# Designing a minibinder against a Streptomyces family I36 protein

The target is a Streptomyces protein of peptidase inhibitor family I36. The site spans strands and adjoining loops, with aromatic and aliphatic side chains among polar ones.

Target sequence: MLVRSLTALACGAVATLALGVSPASAAPAASCDGALVLWDNVNYNGTHICFGSWESESDLGKVSALPSGSMQDKTSSVQNLTDSAFCLFVDNNYAGDRFTVYAHTSIVDMRVPNPYWNDKISSVRPGSC

Starting 63-residue minibinder: QEFKKFKLEELTEEQKKKFEEAKKAYEEYKKNGEYLDESLQEYIAYFADLGIDPESLIEALKQ

This is the structural model for those sequences.
């Protein structure tokens, strides 16, 4: 067959992408399917980082975001695509003001209705606050 | 990608019903110490999916 490839590219290429592109494969874990996603810009755009439904992060400044940099004090929108609620905190180490993002809900603009929350989040953990 | 301003006259009848529900949710949010609950989060998202600017929606809900 002449066309096979595009999709399952062969290349085991770093094991990166194309070939067994499914959520469960070793292909690029860059996909945030089913994750909690913190986005730098409103409306789910820009630099971002993803967490699975059991993952916590005590200091967003210490982990890399995609495509680069960190999400420390940058979050302007959130998608919770998991079956878990998450508690989002203003300070590192699960401290400070906090609020819940419920399972399968999204916050299109962290300024709305209260601008206080925009560009403030420093740590996250599963579970309601 | 770009949001548009809220305009009541552009809503369908179903969307107008959602707006009235959102108004009640906004009133509860104000009454409950302005804690953002799941219900109000969902109404804001609903209108944003229609392309309506969240800030413009909130201004309309305040009236």
């Amino acid at each position: 067959m002449l066309v096979r490839s595009l999709t399952a590219l062969a290349c085991g290429a770093v094991a990166t992408l194309a070939l067994g592109v499914s959520p469960a494969s070793a292909a690029p874990a860059a996909s945030c399917d089913g994750a909690l996603v913190l986005w730098d810009n409103v409306n789910y755009n820009g630099t971002h980082i993803c967490f699975g439904s059991w993952e916590s992060e005590s200091d967003l400044g210490k982990v890399s975001a995609l495509p680069s940099g960190s999400m420390q004090d940058k979050t302007s929108s959130v998608q919770n695509l998991t079956d878990s609620a998450f508690c989002l905190f203003v300070d590192n180490n699960y401290a400070g003001d906090r609020f819940t993002v419920y399972a399968h809900t999204s916050i299109v603009d962290m300024r709305v209705p209260n601008p206080y929350w925009n560009d403030k989040i420093s740590s996250v953990r599963p579970g309601s606050c | 990608q770009e949001f548009k301003k809220f305009k009541l006259e552009e809503l369908t009848e179903e969307q107008k019903k959602k707006f009235e529900e959102a108004k009640k949710a906004y009133e509860e949010y104000k009454k409950n110490g302005e804690y953002l609950d799941e219900s109000l989060q969902e109404y804001i998202a609903y209108f944003a999916d229609l392309g309506i600017d969240p800030e413009s929606l909130i201004e309309a809900l305040k009236q």

Initially, binder Tyr29, Leu36, Ala48, Pro54 and Ile58 covered a target loop bearing Val108, Val112 and Pro113. Binder Glu38 and Gln41 met target Tyr102 and Ile107 respectively, and binder Phe3 rested on target Asn43. All structures and binding outcomes here were computed, not measured.

## Variant 1

L36Q + E38D + I44Q + A48D made the starting design far less likely to bind, by the model. No reliable pose emerged. Binder Leu36 and Ala48 had contacted target Pro113 and Val108, so polar replacements may have suited this nonpolar surface poorly.

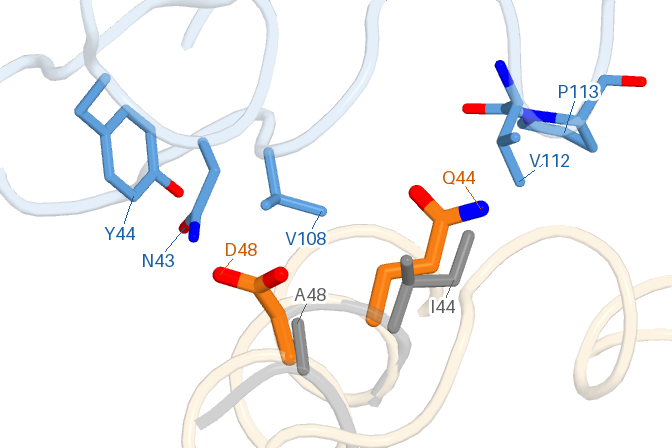
I44Q + A48D overlaid on the earlier pose near target Val108, Val112 and Pro113, with old side chains gray, new ones orange and target residues blue. The close-ups each come from a single predicted structure, whose polar contacts are dashed; the description keeps to bonds found in a majority of the models.

## Variant 2

With Q1N + A48I + P54Y + E55Y, predicted binding was far less likely than for the start. Replacing binder Glu55 removed a like charge near target Asp109, but larger side chains at binder positions 48 and 54 may have crowded target Val108. The new placement was uncertain.

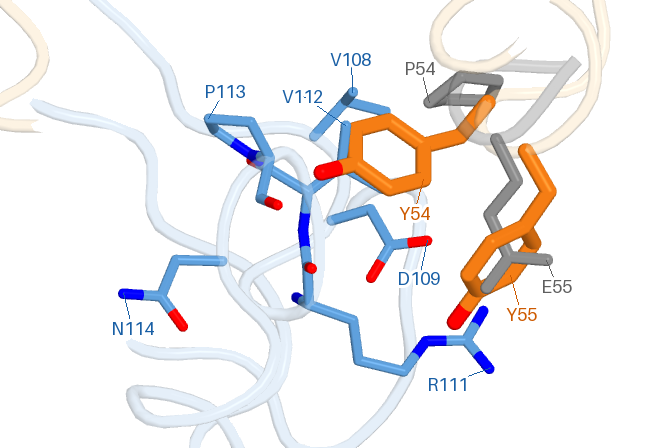
P54Y + E55Y overlaid on the earlier pose near target Val108, Asp109 and Val112.

## Variant 3

The model rated Y29I + E38I + Q41L + I44F far less likely to bind than the start and could not place it reliably. Binder Tyr29, Glu38 and Gln41 had met target Pro113, Tyr102 and Ile107. Greater hydrophobicity apparently could not substitute for the original fit.

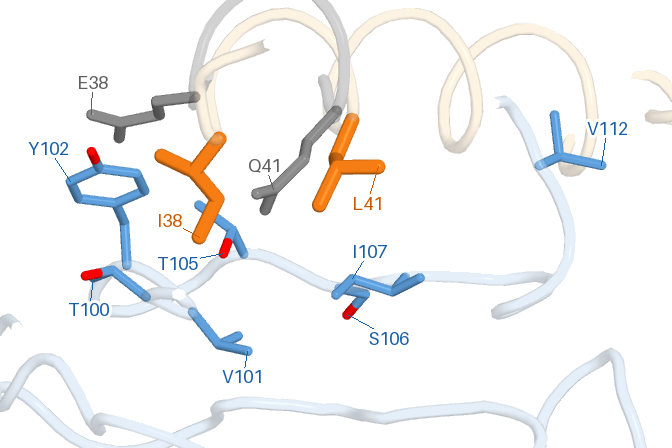
Q41L + E38I overlaid on the earlier pose near target Tyr102, Thr105 and Ile107.

## Variant 4

Q1T + E38M + L40A + A48L left the design far less likely to bind in the model, with no dependable pose. Shortening binder Leu40 perhaps removed its slight contact with target Pro113, while leucine may have overfilled the space binder Ala48 had occupied against target Val108.

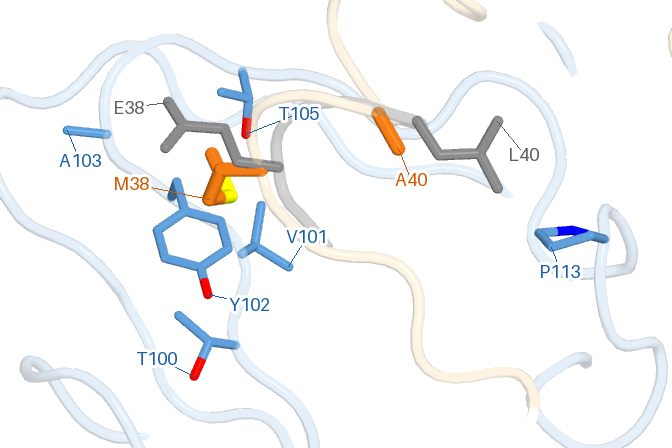
E38M + L40A overlaid on the earlier pose near target Tyr102 and Pro113.

## Variant 5

E38I + E42L left the predicted likelihood of binding about the same, so the start remained the best design so far. Binder Ile38 kept the contact with target Tyr102 and added Thr105, which binder position 42 still only grazed. Binder Leu36 switched from target Pro113 to Phe99. Neither glutamate appeared essential.

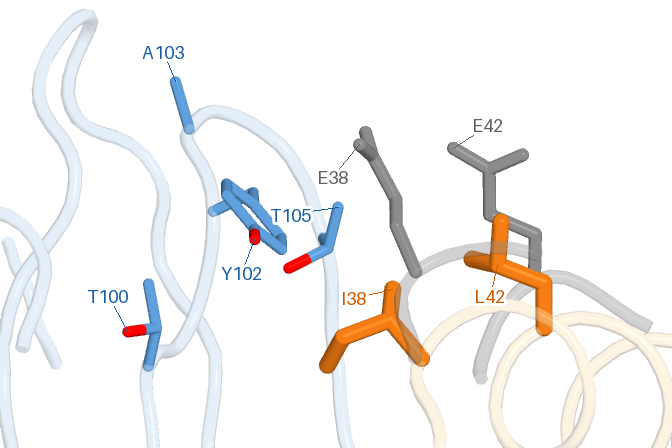
E38I + E42L beside target Tyr102 and Thr105.

## Variant 6

Y29P + A48M was less likely to bind than the start, by the model, and its pose was unresolved. Proline lacks a backbone amide hydrogen and may have disturbed binder helix 1, where Tyr29 had reached target Pro113. Methionine added bulk where alanine had met target Val108.

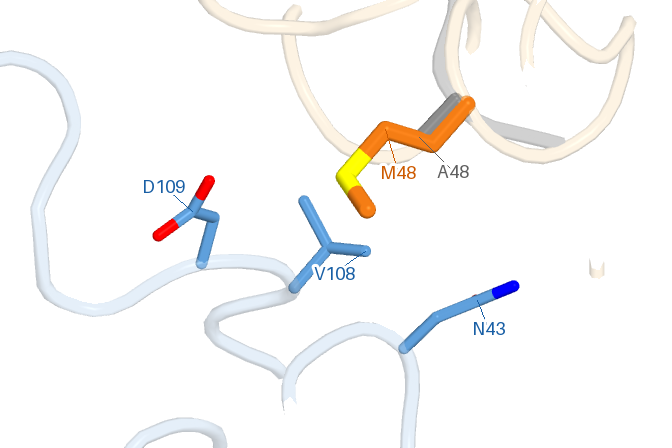
A48M overlaid on the earlier pose near target Asn43, Val108 and Asp109.

## Variant 7

After E38L + I44T + E55D + I58E, modelled binding became far less likely. Binder Ile58 had covered target Val112 and Pro113, and burying a carboxylate there would probably be costly. No trustworthy pose was available to check this.

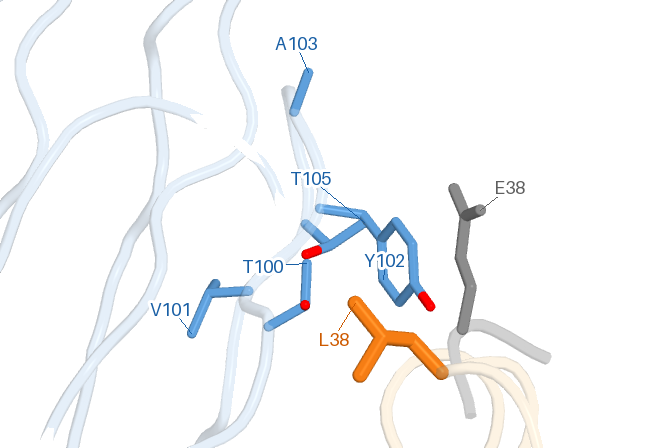
E38L overlaid on the earlier pose near target Tyr102 and Thr105.

## Variant 8

E38W + Q41F was predicted to be far less likely to bind than the start. Binder Glu38 and Gln41 had lain against target Tyr102 and Ile107. Two rigid rings may have been too bulky there, although their placement remained unknown.

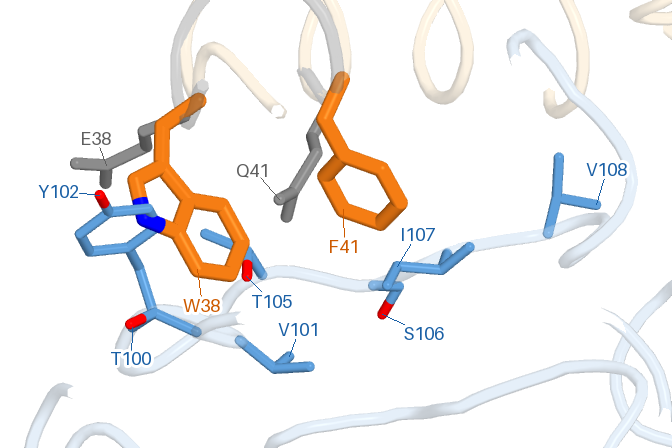
Q41F + E38W overlaid on the earlier pose near target Tyr102, Thr105 and Ile107.

## Variant 9

E34D + Y35H made the design far more likely to bind, by the model. Binder Asp34 brushed target Trp117, where glutamate had made no steady contact, while binder His35 lost tyrosine's faint contacts with target Phe99 and Thr100. These small changes hardly explained the gain.

The benefit may have been indirect: binder Leu36 moved from target Pro113 to Phe99, binder Leu40 settled against target Pro113, and binder Gln41 hydrogen-bonded to the backbone of target Val112. Both mutations were carried forward.

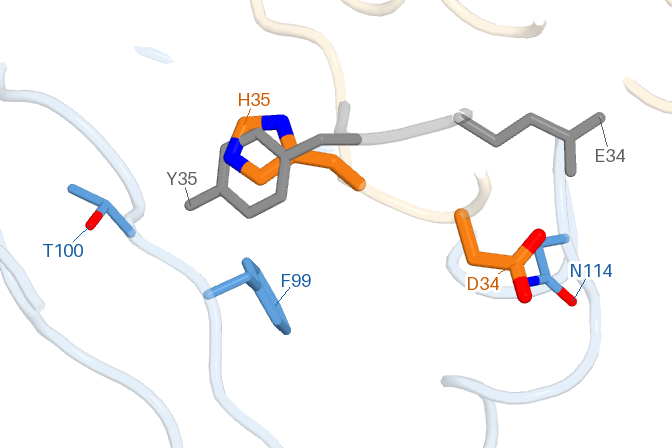
Y35H + E34D beside target Phe99, Thr100 and Asn114.

## Variant 10

With F3H + I58R, the model found binding far less likely than for variant 9 and gave no reliable pose. Binder Phe3 had contacted target Asn43, and binder Ile58 had covered target Val112 and Pro113. A long, charged arginine plausibly mismatched that nonpolar pair.

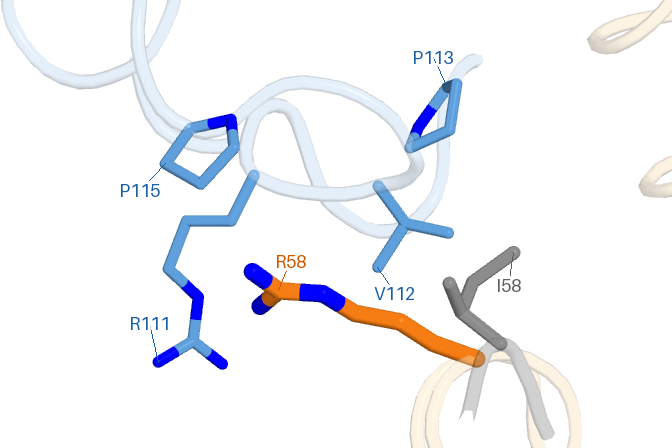
I58R beside target Arg111, Val112 and Pro113.

## Variant 11

Y29L + I44Y sharply lowered the predicted likelihood of binding. In the best design so far, binder Tyr29 met target Pro113 and binder Ile44 met target Val112. Removing one ring and inserting another may have spoiled the fit around this loop, but the new contacts could not be assigned.

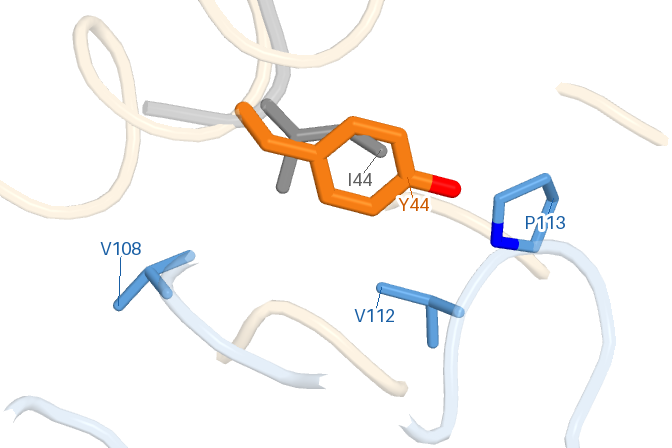
I44Y overlaid on the earlier pose near target Val108, Val112 and Pro113.

## Variant 12

E38V + A48I + E55D + I58E was far less likely to bind than variant 9, by the model, and lacked a settled pose. Binder Glu55 had formed a salt bridge with target Arg111, which the shorter aspartate might not reach. Binder Glu58 again introduced charge where isoleucine had covered target Val112 and Pro113.

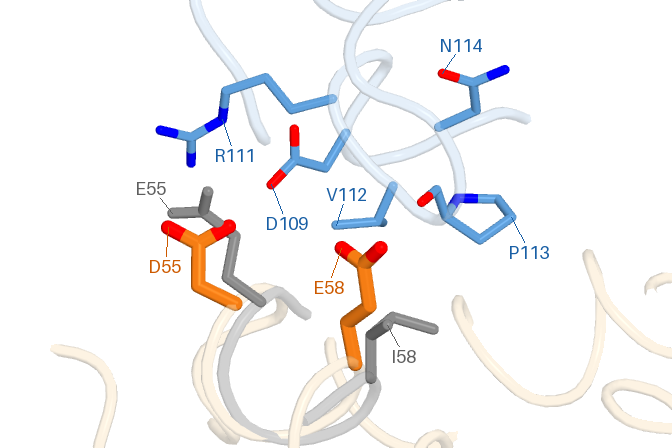
E55D + I58E overlaid on the earlier pose near target Asp109, Arg111, Val112 and Pro113.

## Variant 13

For L36I + A48F, computed binding was far less likely, and the placement was uncertain. Isoleucine branches closer to the backbone than leucine, which could have disturbed binder position 36 against target Phe99. Phenylalanine at binder position 48 may have crowded target Val108.

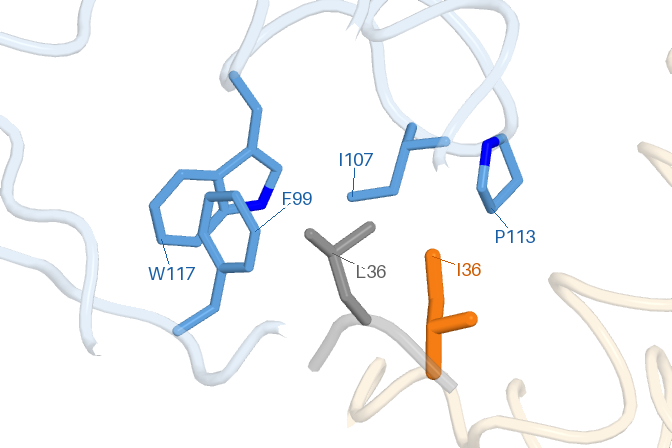
L36I overlaid on the earlier pose near target Phe99, Pro113 and Trp117.

## Variant 14

The model rated E21K + L36P + S39A + E42K far more likely to bind than variant 9. Binder Pro36 contacted both target Phe99 and Pro113, where leucine had covered only the former, and binder Lys42 gained a contact with target Thr105. Binder positions 21 and 39 still made no steady contact.

Proline restricts the backbone and may have organized the binder loop. Consistent with this, binder Asp34 gained a backbone hydrogen bond to target Trp117, while binder His35 met target Phe99 and hydrogen-bonded to the backbone of target Thr100. Binder Gln41 lost its bond to target Val112. All four mutations were carried forward, their separate contributions unresolved.

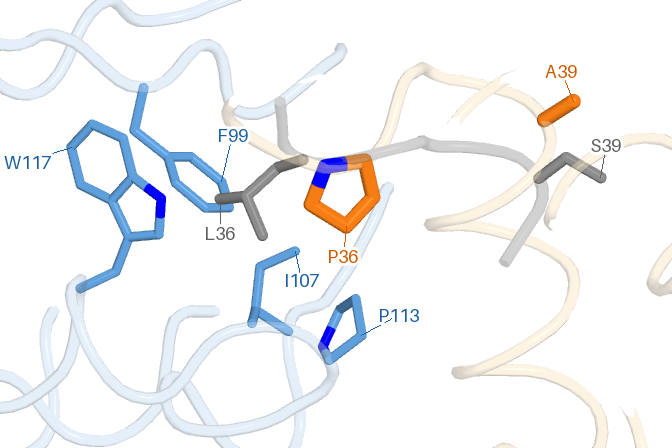
L36P + S39A beside target Phe99, Ile107, Pro113 and Trp117.

## Variant 15

Y29Q + Q41H + P54M + I58V made predicted binding far less likely than for variant 14. Binder Gln41 had hydrogen-bonded to the target backbone at Thr100 and Tyr102; in a shifted pose, histidine bonded to the target backbone at Val108 and Val112 instead. Binder His35 lost target Thr100, and binder Val58 no longer reached target Pro113. The new bonds apparently did not compensate.

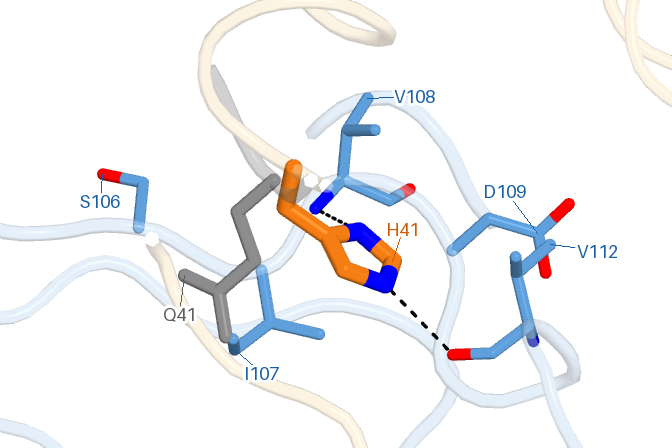
Q41H near target Ile107, Val108 and Val112, with the old binder overlaid on the new pose.

## Variant 16

With D37W + I44V, the design was far less likely to bind, by the model. Binder Asp37 had only grazed target Tyr102, whereas tryptophan lay against target Phe99, Ile107, Pro113 and Trp117. Binder Val44 met target Val112. However, the pose shifted, and binder Asp34 and His35 lost their hydrogen bonds, possibly outweighing the added packing.

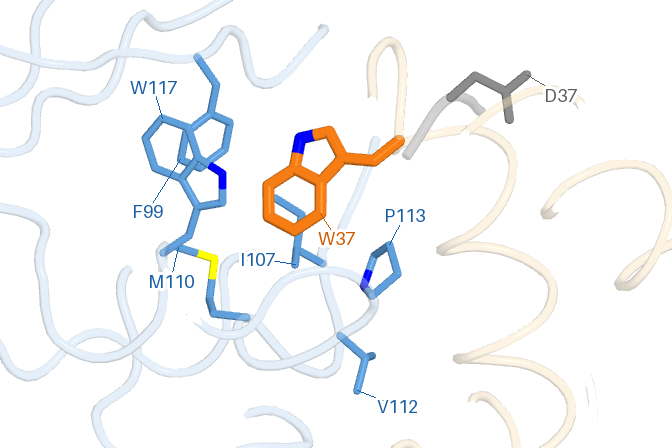
D37W near target Phe99, Ile107, Pro113 and Trp117, with the old binder overlaid on the new pose.

## Variant 17

Y29H + D37S was predicted to be far less likely to bind than the best design so far. Binder position 29 still contacted target Pro113, and binder position 37 still skimmed target Tyr102. The contacts did not explain the decline.

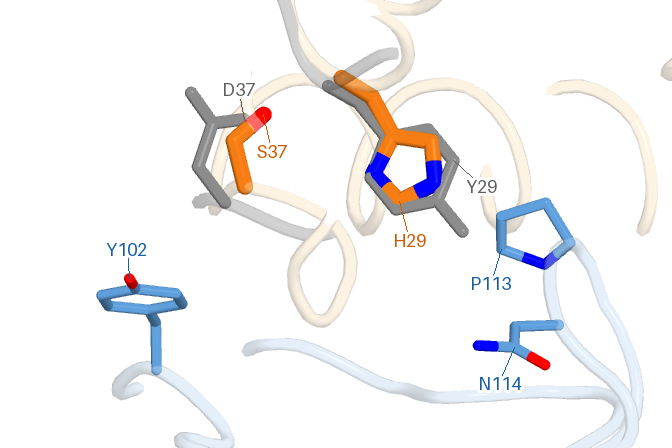
Y29H + D37S beside target Tyr102, Pro113 and Asn114.

## The resulting design

Variant 14 was the best overall, carrying E21K + E34D + Y35H + L36P + S39A + E42K. The model found it far more likely to bind than the start and was confident of its interface.

Final sequence: QEFKKFKLEELTEEQKKKFEKAKKAYEEYKKNGDHPDEALQKYIAYFADLGIDPESLIEALKQ

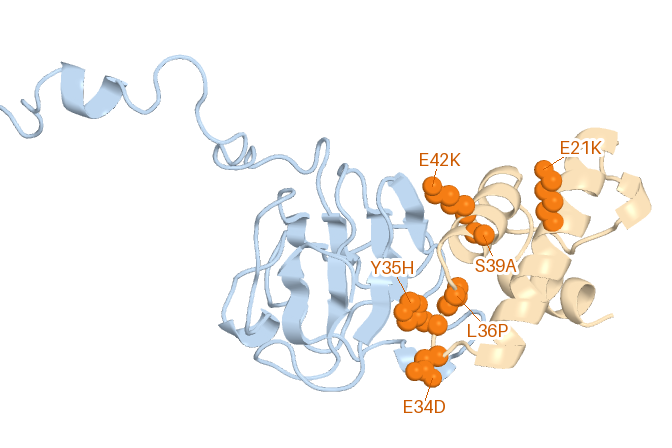
The final complex, with the target pale blue, the binder pale orange and side chains that differ from the start as orange spheres.

## What this target wants from a binder

The predictions favored a binder loop of Asp34, His35 and Pro36, combining hydrogen bonds with compact packing against target Phe99, Thr100, Pro113 and Trp117. Binder Gln41 supplied an amide suited to the target backbone at Thr100 and Tyr102. Nearby, binder positions 38 and 42 appeared more tolerant.

Around target Val108, Val112 and Pro113, the favored binder kept aromatic Tyr29, small Ala48, compact Pro54 and aliphatic Ile44 and Ile58. The predictions argued against bulk at binder position 48, charge at 58, replacement of Tyr29 or Gln41, and extra packing gained at the expense of the loop's hydrogen bonds. Because every variant combined mutations, each of these preferences remains an inference.